Editing a minibinder against holo-[acyl-carrier-protein] synthase

The surface this binder covers is a stretch of helices, bordered by a loop and a little strand, on holo-[acyl-carrier-protein] synthase from Actinomycetota. All structures and binding outcomes here are computed predictions, and none is measured in an assay.

Target sequence: MTVIRTGTDLADVEDVIRGITSHGERYLARVFTVQERVDTGDDPERLAARFAAKEAVVKLLRPTRTDPVPLADVAVVLDEHGAPSVALAGAAAALAEAIGCGPIAISLSHERGLAVATAVALSER

Starting binder, 67 residues: NLSYYDGEEGRKLRIIAALFGKEIEKLKELFPSDEAFEEFLKFFDENEEKLSNEEIIKKYKEIIEEE

Modelled complex:
Amino acid sequence: MTVIRTGTDLADVEDVIRGITSHGERYLARVFTVQERVDTGDDPERLAARFAAKEAVVKLLRPTRTDPVPLADVAVVLDEHGAPSVALAGAAAALAEAIGCGPIAISLSHERGLAVATAVALSER
Amino acid sequence: NLSYYDGEEGRKLRIIAALFGKEIEKLKELFPSDEAFEEFLKFFDENEEKLSNEEIIKKYKEIIEEE
């Protein structure tokens, strides 16, 4: 049976800023891929949007307590037209395969200190 | 809620939350007891600069299996 999975998240840009000022490189390296940092130029609003997208995708996948999915396993990548898409690695990819999850579509926006993302996919479970 | 997690403790909790794909407020849900959570925090404090995300998650799994 095919089901629709969704995930939505809001991220506070101020939280991303606090992470950067508190940890700098360590925070960014734990949360974001190298390519994501290049694509955003470490801009807080753009990073917050990717943070929201990562969270939305994790919510869509619904990992269990014993099988956590790190945010770094979900990468926001740009397609040939510059539109955001999702690449999965590690635990995220394994979980997506286990549930029969198809391609995950995402949409991002930020305004007034908030970033929002939605994620949608068709899945066998 | 977010201002509650400022400072050094907030810094660590934000990194841990990102490692687990979880909101800070729900981090304790990942642990079967306060003792398990505190054990993980001590491990994180002592080792996080040296270890990969995968190694930190492996330690988490060891801790929750002992509990």

Each variant edits the reference, meaning the best binder so far, and is compared with it. The first reference is the starting binder, which the prediction cannot place reliably on the target.

1. Q: Is the Arg14 to Ile variant a weaker or stronger partner for the target? A: Neither, by prediction. A branched hydrocarbon replaces a positive charge in the binder's first helix, but neither version settles into a dependable pose. The reference stays.

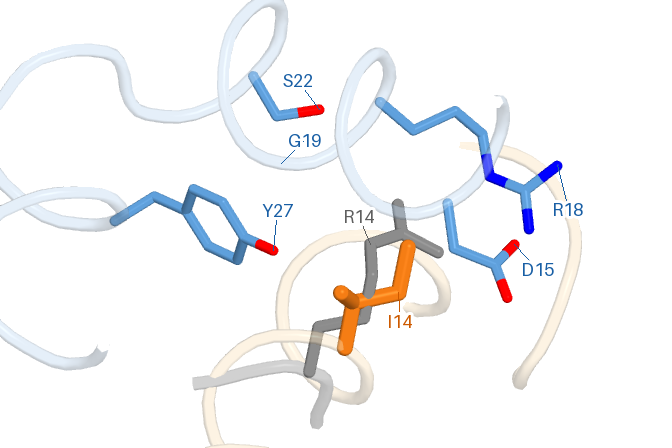
Arg14 to Ile near target Asp15, Arg18 and Tyr27, with the old side chain gray, the new one orange and target residues blue. Here and below, any dashes link polar atoms that lie close in one sampled model; the text goes by what most predictions agree on, which may be fewer bonds.

2. Q: Is Ile15 to Val bad news for binding? A: No, the predicted news is neutral. The shorter first-helix side chain rests against target Arg30, where the reference has no reliable placement, but that brings no clear gain. The edit is dropped.

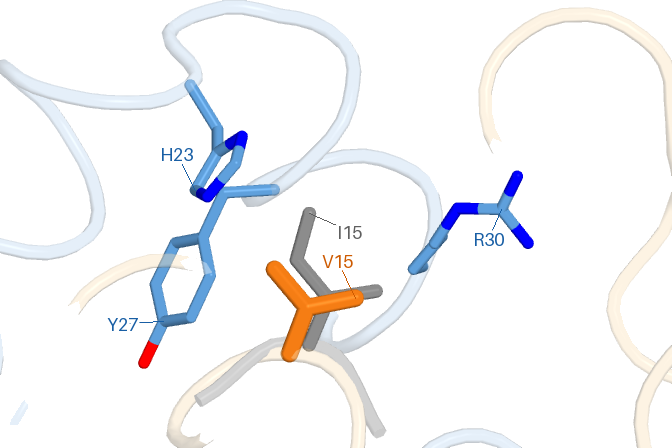
Ile15 to Val, with target His23, Tyr27 and Arg30.

3. Q: Verdict on Ile15 to Gln? A: Neutral, as modelled. With a polar amide here, the binder's position remains uncertain, so little can be learned about the site. The reference stands.

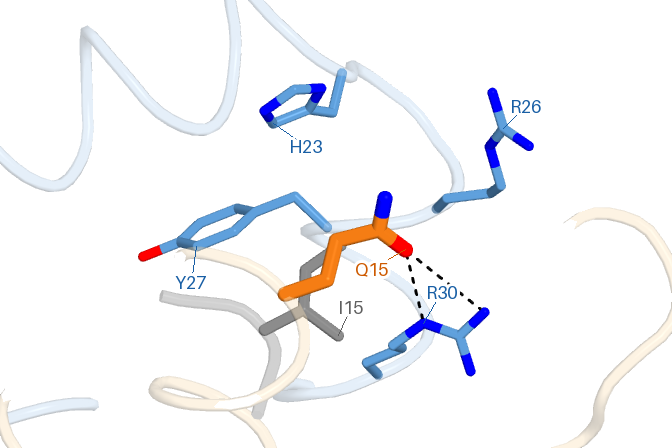
Ile15 to Gln, with target His23, Arg26, Tyr27 and Arg30.

4. Q: Might the variant with Lys12 to Gln, Phe20 to Tyr and Lys61 to Glu bind more poorly? A: Yes, poorer binding is expected. The first helix loses a positive charge and gains a hydroxyl, while a charge reverses in the fourth. With no trustworthy pose, contacts cannot explain the decline. None is kept.

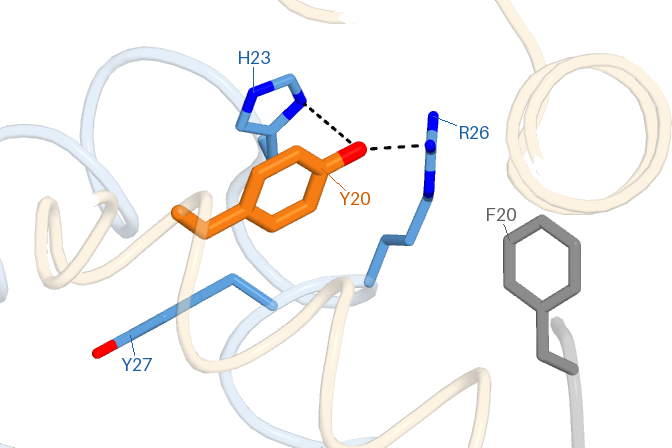
Phe20 to Tyr near target His23, Arg26 and Tyr27, with the old binder laid onto the new pose.

5. Q: Do Ala18 to Trp, Leu51 to Asp and Asn53 to Glu make a weaker or stronger partner? A: Weaker, the prediction suggests. A bulky ring enters the first helix, and acids enter a loop and the fourth helix. The pose stays unresolved and the cause unclear, and all three are discarded.

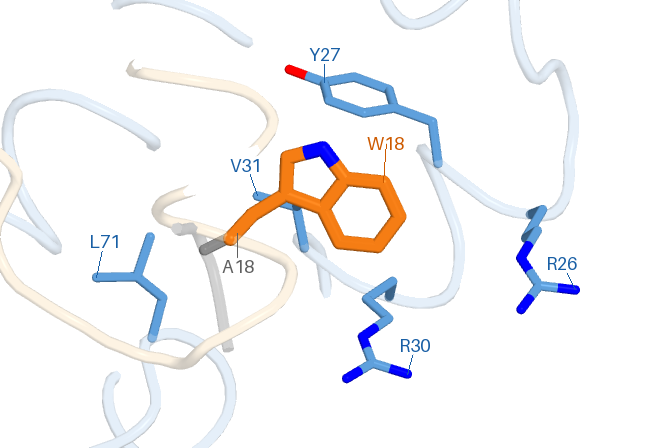
Ala18 to Trp, with target Tyr27, Arg30, Val31 and Leu71.

6. Q: Does Arg11 to Lys spell trouble for binding? A: No, predicted binding hardly moves. This first-helix swap preserves the positive charge and leaves the binder just as hard to place. The reference is unchanged.

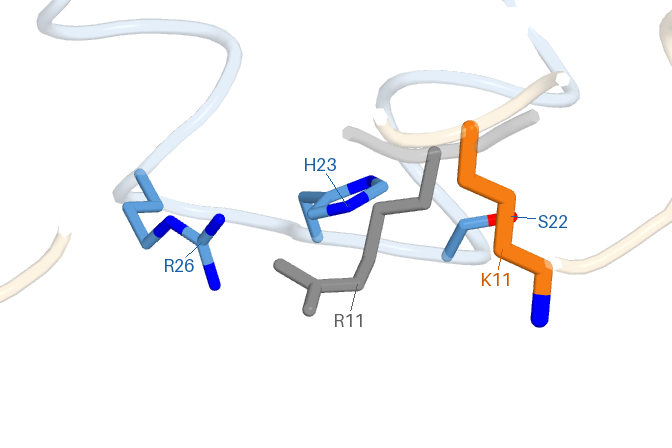
Arg11 to Lys, with target Ser22, His23 and Arg26.

7. Q: Verdict on Ala18 to Pro? A: Beneficial, as computed. The previously unplaced binder now sets this first-helix proline against target Val31 and Leu71, with a hydrogen bond between its backbone and that of Leu71. The compact, nonpolar ring probably suits these greasy side chains, and its rigidity may steady the backbone. This becomes the reference.

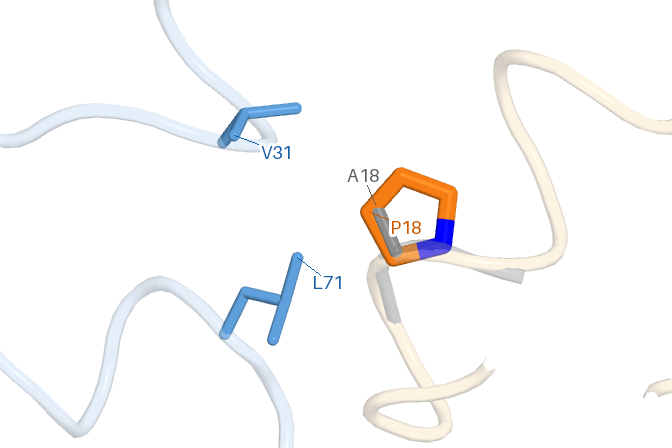
Ala18 to Pro, with target Val31 and Leu71.

8. Q: Might the Lys22 to Met variant bind more poorly? A: No; it is expected to bind better. This loop position only grazes target Glu55, whether charged or nonpolar, and binder Arg11 stops leaning on target His23. The contacts do not account for the gain. Met22 is carried forward.

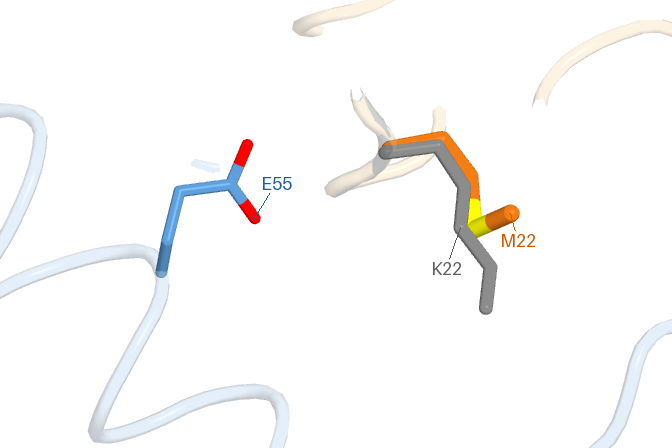
Lys22 to Met, with target Glu55.

9. Q: On this reference, does Arg14 to Ile give a weaker or stronger partner? A: Apparently neither, in the model. Binder Arg14 forms a salt bridge with target Asp15 but sits near the like charge of target Arg18. Isoleucine gives up both while still touching target Arg18 and Gly19, so the lost attraction and repulsion may cancel. The edit is not kept.

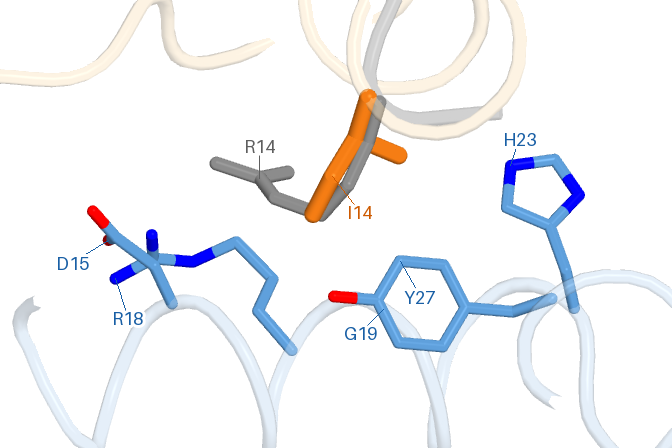
Arg14 to Ile, with target Asp15, Arg18 and Gly19.

10. Q: Are Arg14 to Ile, Leu19 to Ile and Leu30 to Asn bad news together? A: No, predicted binding rises. Ile14 trades arginine's charge interactions for packing on target Arg18 and Tyr27. Ile19, in the first helix, still meets target Arg30, and Asn30, in the second, keeps leucine's packing and backbone hydrogen bond with target Arg65.

Elsewhere, binder Pro18 reaches target Phe51, binder Arg11 returns to target His23 and binder Glu48 gains a backbone hydrogen bond to target Arg30, although binder Tyr60 leaves target Arg65. The binder may be better seated overall, but no single edit can be credited. All three enter the reference.

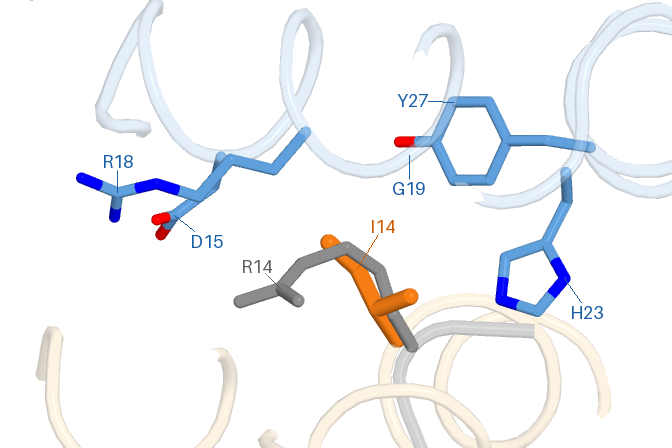
Arg14 to Ile, with target Asp15, Arg18, Gly19 and Tyr27.

11. Q: Verdict on Glu49 to Ala? A: Neutral, by prediction. This third-helix glutamate only brushes target Arg26, so alanine probably has little to lose by making no lasting contact. New packing of binder Leu2 on target Asp15 and binder Glu48 on target Arg30 brings no clear benefit. Glu49 stays.

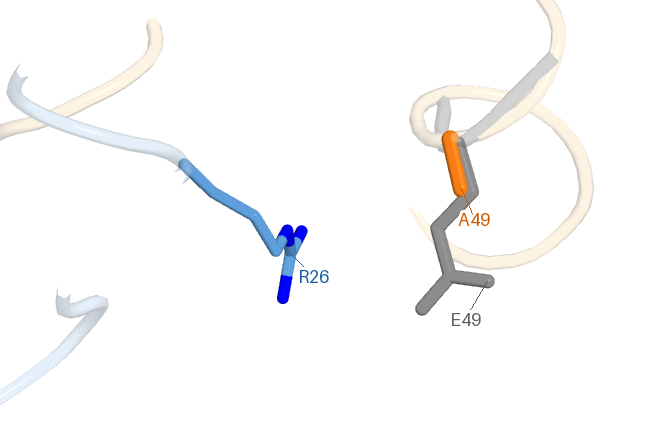
Glu49 to Ala, with target Arg26.

12. Q: Might Ile14 to Gln, Ile15 to Val and Gly21 to Val weaken binding? A: Yes, much poorer binding is expected. Gln14 merely skims the target where isoleucine rested on Arg18 and Tyr27. Val15 holds target His23 and Arg30 but loses Arg26 and Tyr27. In the loop, Val21 presses on target Val58, Pro70 and Leu71, but glycine's backbone hydrogen bond with target Val69 disappears. Thinner helix packing and a crowded loop could each contribute. The reference stays.

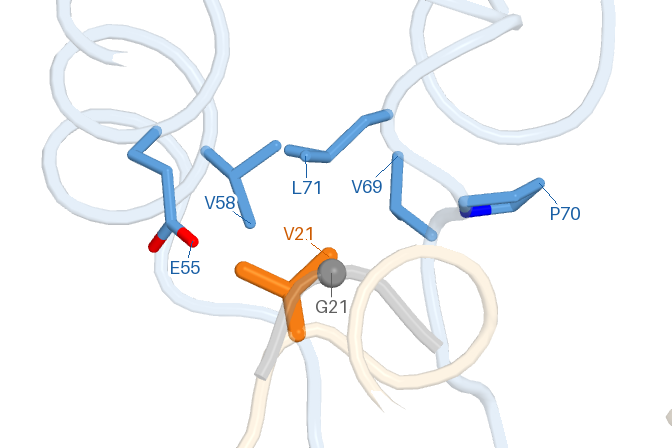
Gly21 to Val, with target Val58, Val69, Pro70 and Leu71.

13. Q: Is the variant with Tyr5 to Ala, Ile15 to Lys and Pro18 to Gly a weaker or stronger partner? A: Far weaker, as modelled. Ala5 loses the loop tyrosine's faint touch on target Asp15 and Arg18. Lys15 hydrogen-bonds to target His23 but leaves Arg26 and Tyr27, and brings positive charge to an arginine-rich patch. Gly18 retains the backbone bond to target Leu71 but has no side chain to cover Val31, Phe51 and Leu71. Lost nonpolar packing is a likely cause. None is kept.

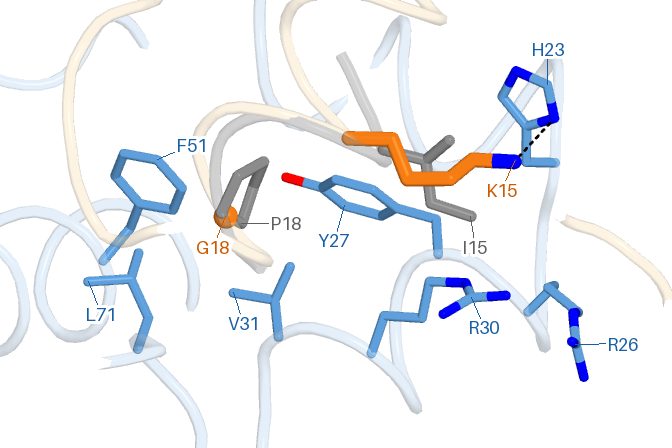
Ile15 to Lys and Pro18 to Gly, with target His23, Arg26, Tyr27, Val31, Phe51 and Leu71.

14. Q: Is Tyr5 to Phe, with Ile15 to Lys and Pro18 to Gly, bad news? A: Yes, predicted binding suffers badly. Phe5 finds no stable contact, Lys15 bonds to target His23 but leaves Arg26 and Arg30, and Gly18 again offers only its backbone bond. Keeping a ring at position 5 rescues nothing, which points toward the two shared edits without separating them. The reference holds.

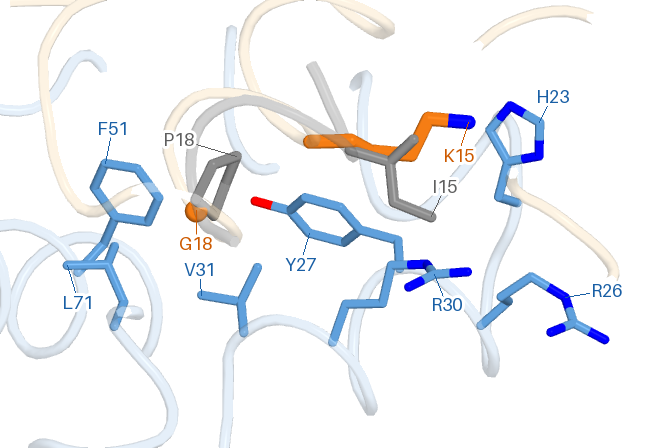
Ile15 to Lys and Pro18 to Gly, with target His23, Arg26, Arg30, Val31, Phe51 and Leu71.

15. Q: Verdict on Leu2 to Ile, Ile15 to Tyr and Glu48 to Ala? A: Detrimental, as computed. Ile2, in the opening loop, newly touches target Leu10 and Asp12. Tyr15 keeps all of isoleucine's partners and adds a hydrogen bond to target Arg30. Ala48, in the third helix, retains a backbone bond to target Arg30 but forfeits salt bridges with it and Arg26. That loss plausibly outweighs the additions, though no edit is isolated. All are dropped.

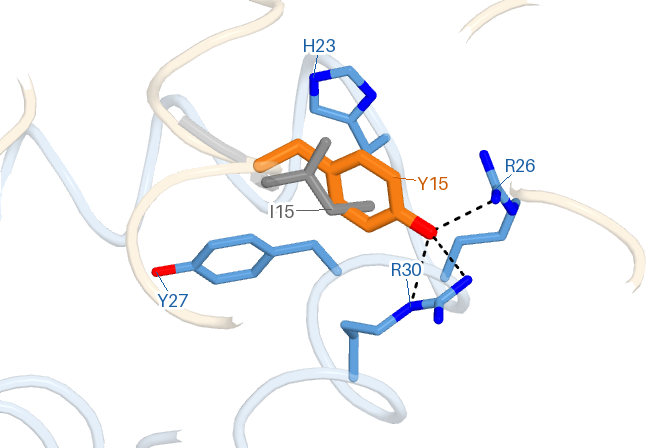
Ile15 to Tyr, with target His23, Arg26, Tyr27 and Arg30.

16. Q: Might Arg11 to Glu, Phe20 to Leu and Lys26 to Glu make binding poorer? A: No; better binding is expected. Glu11 keeps arginine's packing on target Ser22 and backbone hydrogen bond to His23, gives up packing on His23, and ends a like-charge encounter with target Arg26. Leu20 only grazes the target loop where phenylalanine lay on Pro68. Second-helix position 26 has no lasting contact either way. Binder Tyr5 also gains a backbone bond to target Arg18. A more negative binder may suit this arginine-rich face, though the edits share the credit. All three are kept.

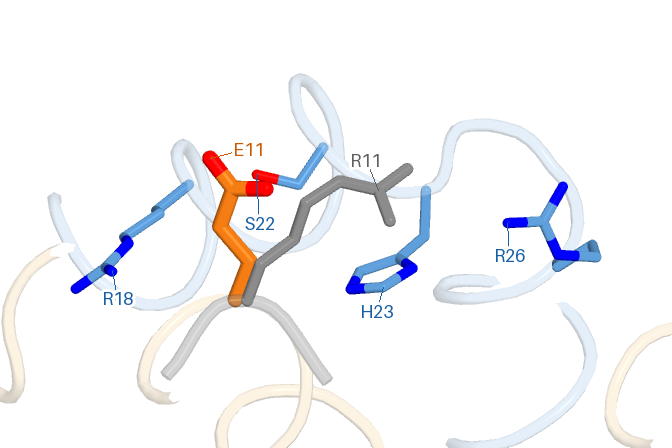
Arg11 to Glu, with target Arg18, Ser22, His23 and Arg26.

This last variant is the overall best, with a confidently modelled interface and far better predicted binding than the start.

Final binder: NLSYYDGEEGEKLIIIAPILGMEIEELKENFPSDEAFEEFLKFFDENEEKLSNEEIIKKYKEIIEEE

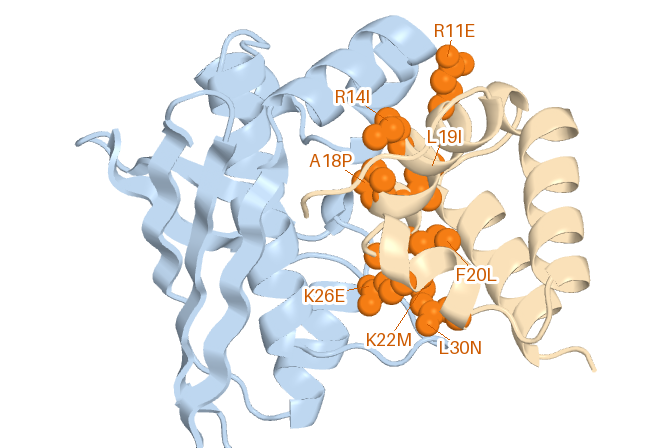
The final complex, with the target pale blue, the binder pale orange and side chains that differ from the start as orange spheres.

What does this target want from a binder? The predictions favor compact nonpolar side chains along the first helix. Pro18, against target Val31, Phe51 and Leu71, has the clearest support from a single edit. Ile15 spans target His23, Arg26, Tyr27 and Arg30, flanked by binder Ile14 and Ile19. Met22 also helps, for reasons unexplained.

Around that core, they favor acids facing the target's positive charges: binder Glu48 pairs with Arg26 and Arg30, the more dispensable Glu49 with Arg26, and Glu23 with Lys59. Binder Asn53 hydrogen-bonds to target Arg30, while binder Asn30, Ile57, Tyr60, Lys61 and Ile64 line the target loop from Arg65 to Pro70.

The changes to avoid, all judged from combined edits, are stripping the ring from binder position 18, putting lysine at 15 or glutamine at 14, adding bulk at Gly21 and removing the charge of Glu48. An extra contact alone is no guarantee of better predicted binding.